Q: The target is a pyridoxamine 5'-phosphate oxidase family protein from Streptomyces, possibly a single domain of it: MSQNDAFRSLDRQECLRLLSKVAVGRVVYTRQALPAVLPINFSLDTDASVLLCTSPDSDLVRAIDGVVVAFEADEFDAATRSGWSVVVTGRATVVTEPAEHERLSQDGPMSWMPLQEAVYVRIESEMVTGRELNGARARGNP
The starting design, a 74-residue minibinder, is the first reference: SNDDEDKILMIILKMLEDEAEDKQKKFAKADNVYEEAKRNGNGDDPEIVEEFDKTYRKYVQAAAALLQFIIMFM

Here is the predicted structure of the unmutated complex.
Amino acid sequence: MSQNDAFRSLDRQECLRLLSKVAVGRVVYTRQALPAVLPINFSLDTDASVLLCTSPDSDLVRAIDGVVVAFEADEFDAATRSGWSVVVTGRATVVTEPAEHERLSQDGPMSWMPLQEAVYVRIESEMVTGRELNGARARGNP
Amino acid sequence: SNDDEDKILMIILKMLEDEAEDKQKKFAKADNVYEEAKRNGNGDDPEIVEEFDKTYRKYVQAAAALLQFIIMFM
Repeated sequence: MSQNDAFRSLDRQECLRLLSKVAVGRVVYTRQALPAVLPINFSLDTDASVLLCTSPDSDLVRAIDGVVVAFEADEFDAATRSGWSVVVTGRATVVTEPAEHERLSQDGPMSWMPLQEAVYVRIESEMVTGRELNGARARGNP
Repeated sequence: SNDDEDKILMIILKMLEDEAEDKQKKFAKADNVYEEAKRNGNGDDPEIVEEFDKTYRKYVQAAAALLQFIIMFM
């Protein structure tokens, strides 16, 4: 991709603000030298880390605990050809502290389907990069 | 040709995977030292903390290059 005028780089604060507007993203990682991508519910914690909520049986938990991964979220409007994409890169860790787990069960990412035994994974926001596309659009309703 | 481009992309992917693996191994060693220091009440040792931070940053940088390459080209 080489559309330099189509995208504007976003700073960390704007990236984090945009992430707060959506509830689903994708974890990107490698497994045995092959790319893997998994859509998943998330939220941001107060320290700007990415919080995932999944089941204890998930192969994801076993694959990424302790590993640096990427998390990507975006929002694009095809009609206006505008939107944004944000990538967070950092170490993923399973939340094991009982007090933190309890806090997250009340305030953390919401599963759209109830989980009997929720497991939370935190991705540190060590590197945050984002891009915004500002497409051309006629004034008025589409 | 497309075959030549695919071979070049796979070479780059392998280089990025090797670099990320190298940095991951170096970080894992620093992480083990840091975790042991915390168990022994020495989690504030500035040399141990500095090595952990340095190796973590290098691992994140190498992993970001790999994962962003995957997002863009694969």
All structures and effects discussed here are computed, read from predicted complexes and judged at the binding interface; none is measured. In which direction does L67E push binding?

A: Downward, by a large predicted margin. Leu67 sits on the binder's second helix, where it packs against the target's Val28, Tyr29, Val69 and Ala70. With Glu67 the model no longer settles on a trustworthy arrangement, so no new contacts can be read. A likely reason is that a charged side chain is costly to bury among mostly greasy neighbours. The reference keeps Leu67.

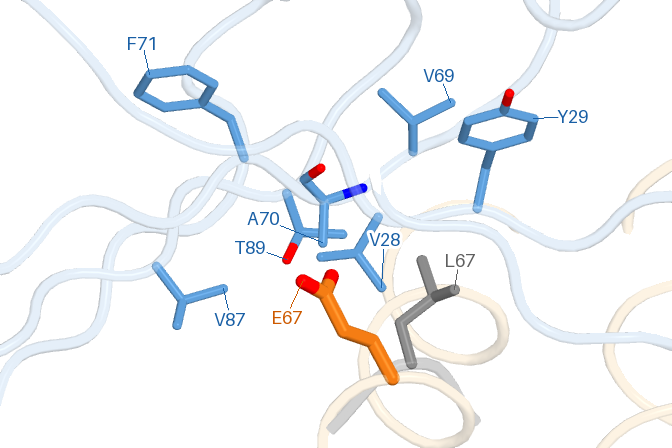
L67E laid onto the earlier design's pose, with the old side chain gray, the new one orange and target residues including Val28, Tyr29, Val69 and Ala70 blue. The close-ups each come from a single predicted structure, whose polar contacts are dashed; the text goes by what most predictions agree on, which may be fewer bonds.

Q: How does Y59M alter the way the binder recognises the target?

A: Recognition worsens, and the predicted loss is large. In the reference, binder Tyr59, also on helix 2, packs on the target's Val68 and hydrogen-bonds to that residue's backbone. Methionine is greasy enough to touch a valine, but its side chain cannot supply that hydrogen bond, which may be why the mutant has no dependable predicted pose. Tyr59 stays.

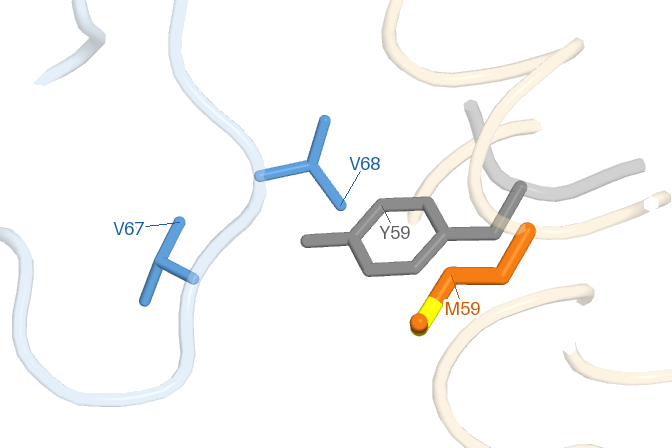
Y59M in close-up, with target residues Val67 and Val68.

Q: Does L67I undermine what the reference already does well against the target?

A: Yes, the prediction is that it undermines it, by a plain margin rather than a large one. Isoleucine is as greasy as leucine and about the same size, so polarity cannot be the problem. It branches closer to the backbone, and that change of shape may suit Val28, Tyr29, Val69 and Ala70 less well. The predicted pose is too uncertain to show which contacts survive. Leu67 remains.

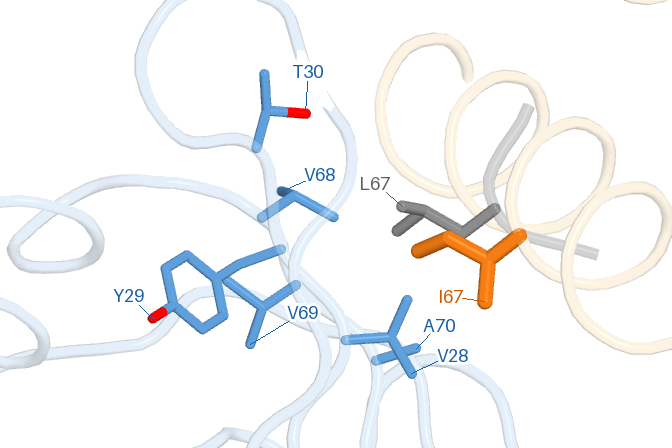
L67I in close-up, with target residues including Val28, Tyr29, Val69 and Ala70.

Q: In which direction does L67F push binding?

A: Upward, with a large predicted gain. Phe67 touches the same four target residues as Leu67 did: Val28, Tyr29, Val69 and Ala70. The likely benefit is a bigger, aromatic surface laid against them. Elsewhere, the binder's Leu13 now packs on the target's Pro35, which may also contribute. The mutation is carried forward, so the reference now has Phe67.

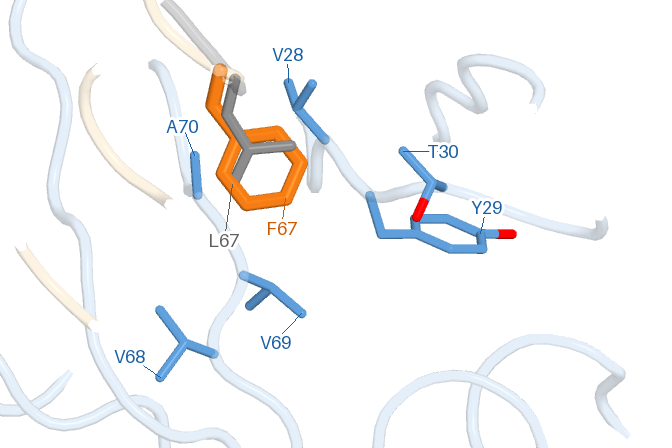
L67F in close-up, with target residues including Val28, Tyr29, Val69 and Ala70.

Q: With Phe67 in place, how does E17H alter the way the binder recognises the target?

A: Recognition worsens, with a large predicted drop. Residue 17 is on helix 1, where the glutamate lies against the target's Ala33, in a loop. The histidine mutant gives no pose firm enough to interpret, and a single light contact does not explain so big a fall. Glu17 is kept.

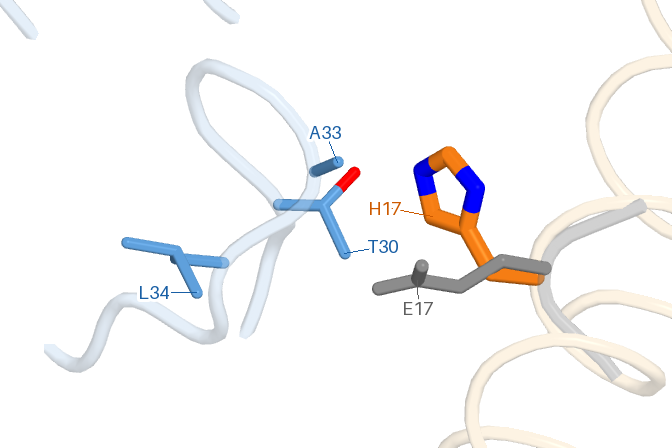
E17H laid onto the earlier design's pose, with target residues Thr30, Ala33 and Leu34.

Q: Does Y59Q undermine what the reference already does well against the target?

A: Yes, heavily, according to the prediction. Gln59 still packs on the target's Val68, but the hydrogen bond to the Val68 backbone is gone. Binder Tyr56 and Met74 pick up contacts with Val68 and Val37, while Leu13 loses Pro35. Glutamine is polar and lacks tyrosine's ring, so it probably makes a poorer partner for a valine. The reference retains Tyr59.

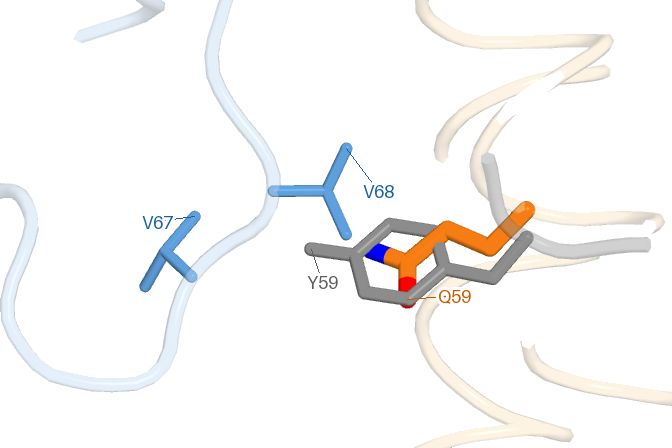
Y59Q in close-up, with target residues Val67 and Val68.

Q: In which direction does A64V push binding?

A: Downward, and far, in the prediction. Ala64 is a small helix 2 residue packed on the target's Thr89 and Met127. Valine adds bulk, and the modelled complex loses its well-defined pose. The inference is that there is little spare room here. Ala64 stays.

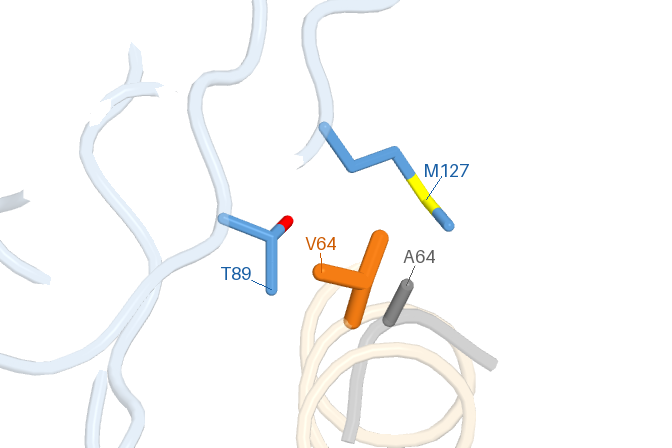
A64V laid onto the earlier design's pose, with target residues Thr89 and Met127.

Q: How does E17R alter the way the binder recognises the target?

A: Recognition is essentially unchanged, as predicted. Arg17 keeps the contact with the target's Ala33 and adds a hydrogen bond to its backbone. That extra bond brings no predicted gain, perhaps because the site is polar and exposed enough for water to compete. With no improvement, the reference keeps Glu17.

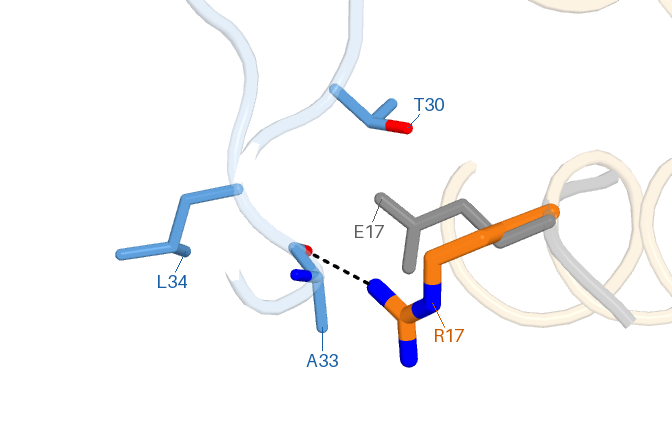
E17R in close-up, with target residues Thr30, Ala33 and Leu34.

Q: Does Y59F undermine what the reference already does well against the target?

A: Yes, with a large predicted loss. This is the most telling swap at the position, because phenylalanine keeps the ring and removes only the hydroxyl. Without it, the side chain cannot hydrogen-bond to the Val68 backbone, and the model finds no reliable pose. The hydroxyl therefore appears to matter in its own right. Tyr59 is retained.

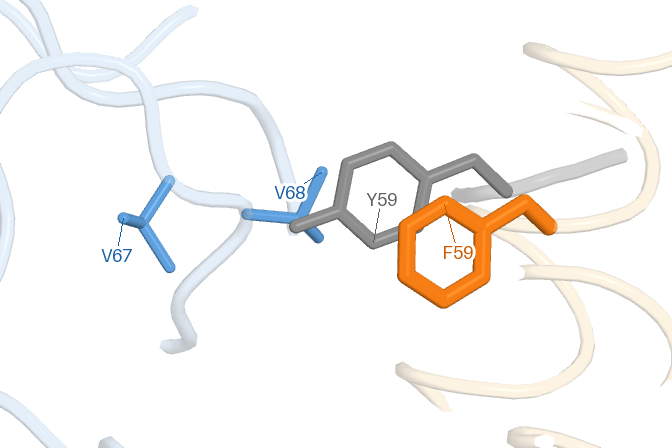
Y59F in close-up, with target residues Val67 and Val68.

Q: In which direction does I71L push binding?

A: Nowhere; the predicted strength stays put. In the current reference, Ile71 on helix 2 packs on the target's Val28, Glu72 and Val87, and Leu71 meets the same three. The binder's Gln61 also gains a contact with Met127, without visible benefit. Two greasy side chains of equal size seem interchangeable here. Ile71 stays in the reference.

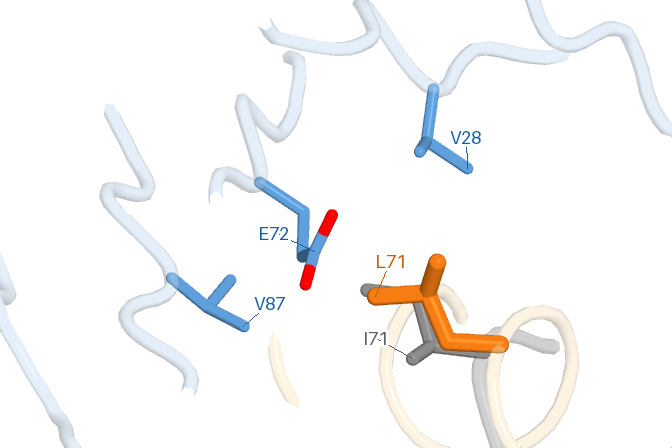
I71L in close-up, with target residues Val28, Glu72 and Val87.

Q: How does F27R alter the way the binder recognises the target?

A: Recognition worsens, by a large predicted margin. Phe27, on helix 1, packs its ring against the target's Arg91. Replacing it with arginine sets one positive charge near another, and repulsion is a plausible cause of the lost pose. Phe27 remains.

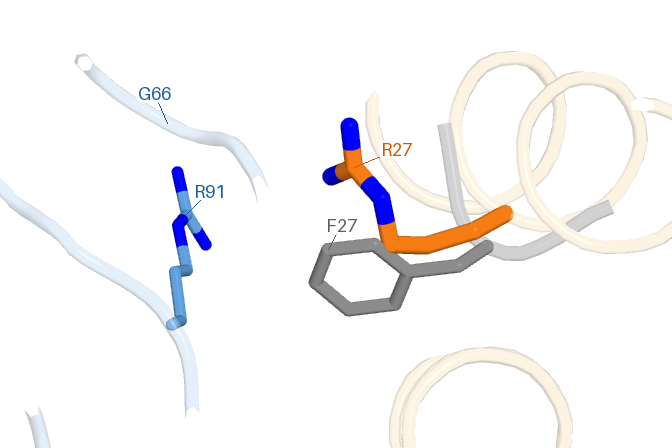
F27R in close-up, with target residues Gly66 and Arg91.

Q: Does F67N undermine what the reference already does well against the target?

A: Yes, very much so in the prediction. Phe67 covers Val28, Tyr29, Val69 and Ala70; asparagine is smaller and polar, so it can offer little to that greasy patch. No confident arrangement emerges for the mutant. The reference holds on to Phe67.

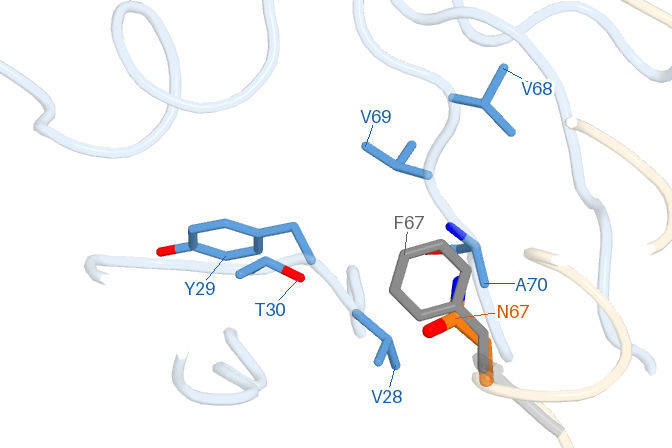
F67N in close-up, with target residues including Val28, Tyr29, Val69 and Ala70.

Q: In which direction does Y59V push binding?

A: Downward, by a plain predicted margin. Val59 still packs on the target's Val68 but cannot make tyrosine's hydrogen bond. Two neighbours partly fill in: binder Gln24 hydrogen-bonds to the Val68 backbone, and Tyr56 packs on Val68. That may be why the loss is milder than with the other replacements at this position, yet it is still a loss. Tyr59 stays.

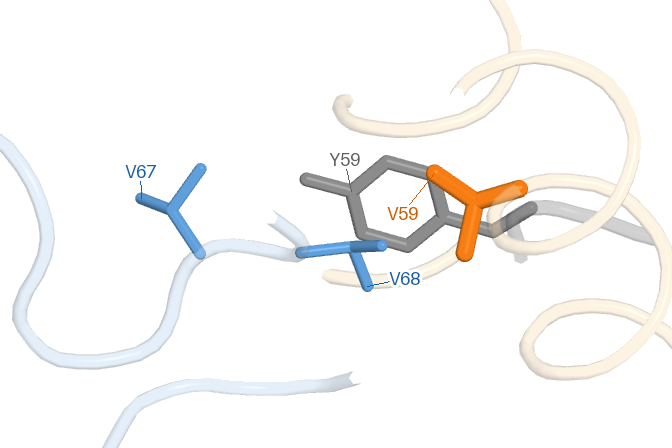
Y59V in close-up, with target residues Val67 and Val68.

Q: How does I70L alter the way the binder recognises the target?

A: Recognition worsens, and the predicted drop is large. Ile70, on helix 2, packs on the target's Val28 and Pro35. Leu70 keeps Pro35 but loses Val28, and the binder's Leu13 lets go of Pro35 too. Since the two side chains match in size and greasiness, the difference probably lies in shape. Ile70 is kept.

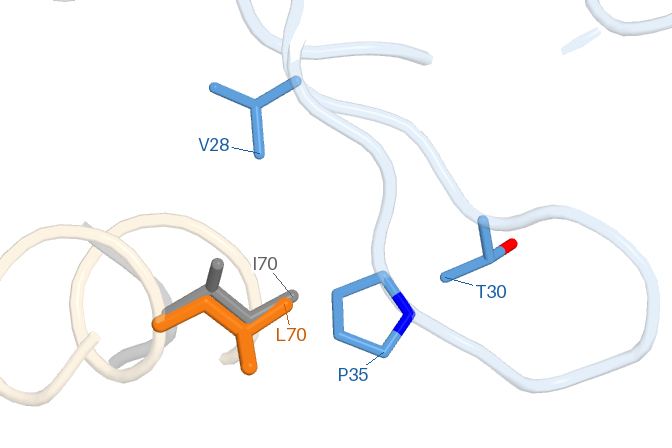
I70L in close-up, with target residues Val28, Thr30 and Pro35.

Q: Does Y56E undermine what the reference already does well against the target?

A: Yes, severely, by the prediction. Tyr56 on helix 2 does several jobs: it packs on the target's Arg91 and Glu126, hydrogen-bonds to the Arg91 backbone and hydrogen-bonds to Glu124. Glutamate gives up the ring and brings a negative charge close to two target glutamates, a likely source of repulsion. The predicted pose is lost, and Tyr56 stays.

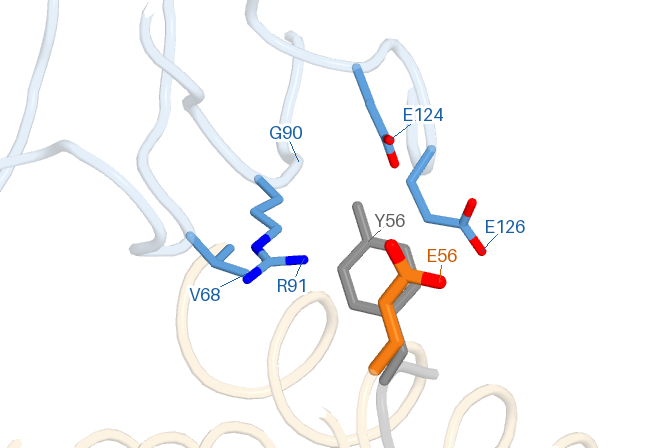
Y56E laid onto the earlier design's pose, with target residues including Arg91, Glu124 and Glu126.

Q: In which direction does Q68E push binding?

A: Upward, by a plain predicted margin. Gln68, on helix 2, hydrogen-bonds to the target's Thr129. Glu68 keeps that bond and also packs on Val87. The added contact may help, though it does not show why an acid should be preferred to its neutral counterpart. The mutation is carried forward, and the reference now has both Phe67 and Glu68.

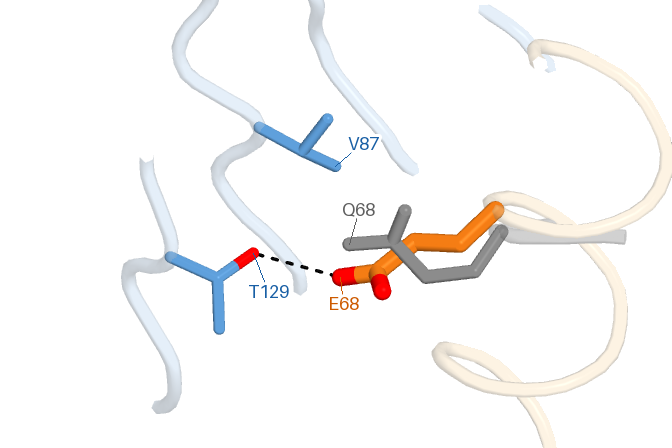
Q68E in close-up, with target residues Val87 and Thr129.

Q: On this updated reference, how does A64P alter the way the binder recognises the target?

A: Recognition worsens, with a large predicted loss. Proline is bulkier than alanine and tends to disrupt a helix when placed within one, so both the fit against Thr89 and Met127 and the helix itself may suffer. The model offers no trustworthy pose. Ala64 stays.

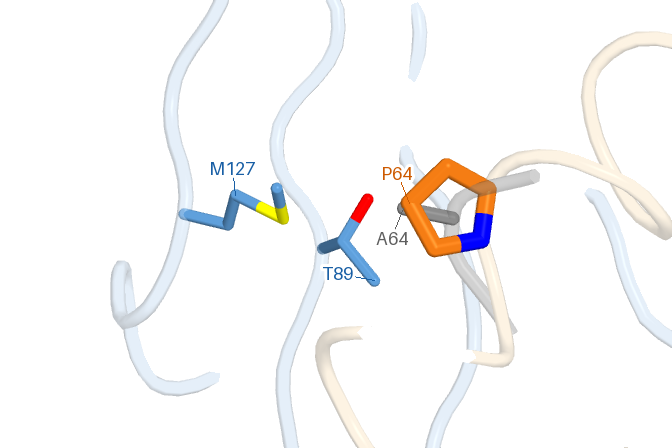
A64P in close-up, with target residues Thr89 and Met127.

Q: Does A63T undermine what the reference already does well against the target?

A: Yes, by a wide predicted margin. Ala63, on helix 2, packs on the target's Val68. Thr63 keeps that contact and adds Thr89, but binder Ile71 loses Val87. The larger side chain probably disturbs a close fit, so an extra contact is no guarantee of a better one. Ala63 remains.

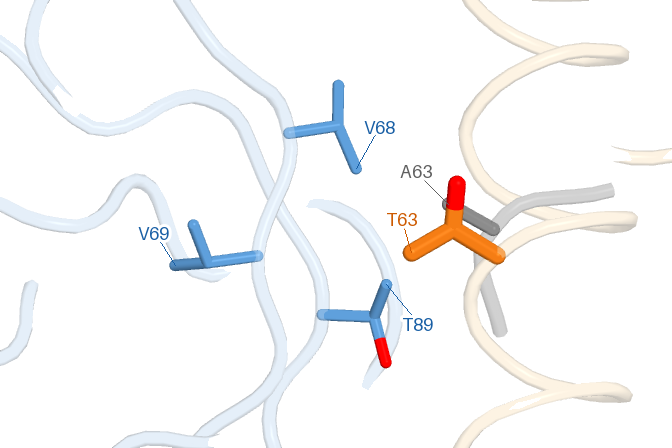
A63T in close-up, with target residues Val68, Val69 and Thr89.

Q: In which direction does E17H push binding now that the reference carries Glu68?

A: Nowhere; predicted binding holds level. Glu17 makes only slight contact with the target's Thr30, Ala33 and Leu34, and His17 packs on Thr30 and Ala33. The same mutation was predicted to be very harmful before Q68E, and the contacts do not explain the reversal, so the verdict on histidine here is uncertain. Glu17 stays.

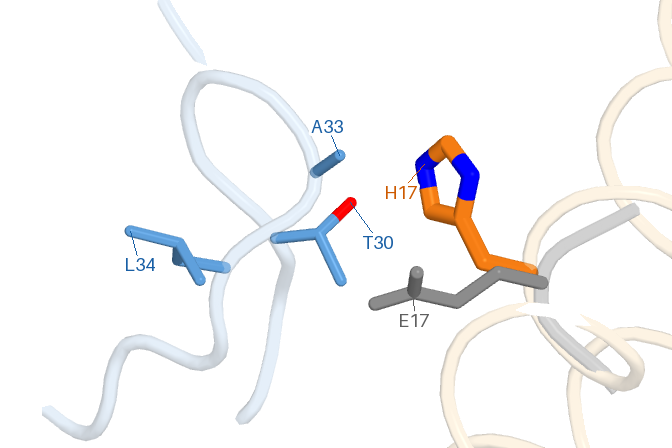
E17H in close-up, with target residues Thr30, Ala33 and Leu34.

Q: Which design ends up as the overall best?

A: The L67F + Q68E mutant, predicted to be far better than the starting design: SNDDEDKILMIILKMLEDEAEDKQKKFAKADNVYEEAKRNGNGDDPEIVEEFDKTYRKYVQAAAALFEFIIMFM

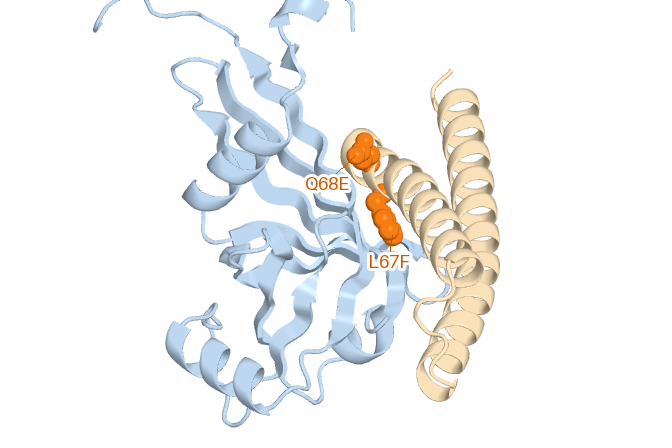
The whole final complex, with the target pale blue, the binder pale orange and the side chains that differ from the start shown as orange spheres.

Q: What does this target want from a binder?

A: The predictions favor a greasy helix face with a few well-placed polar groups. Position 67 is the clearest case: a large aromatic against Val28, Tyr29, Val69 and Ala70 is favored over leucine, isoleucine does worse than leucine, and polar or charged residues fail. Nearby, position 70 favors isoleucine over leucine, while position 71 accepts either.

Position 59 favors tyrosine, which combines a ring with a hydrogen bond to the Val68 backbone; none of its four replacements matches it. Around Arg91, aromatic residues at 27 and 56 look valuable, and the single charged swap tried at each is predicted to be very costly. Asp31 forms a salt bridge with Arg91 but is untested.

Positions 63 and 64 favor alanine; every larger residue tried there is predicted to do badly. At 68, glutamate beside Thr129 and Val87 is favored over glutamine. Position 17 carries little of the interface: arginine is neutral, and histidine gives conflicting results. The main things to avoid are charge or polarity at 67, added bulk at 63 and 64, and loss of the tyrosine hydroxyl at 59.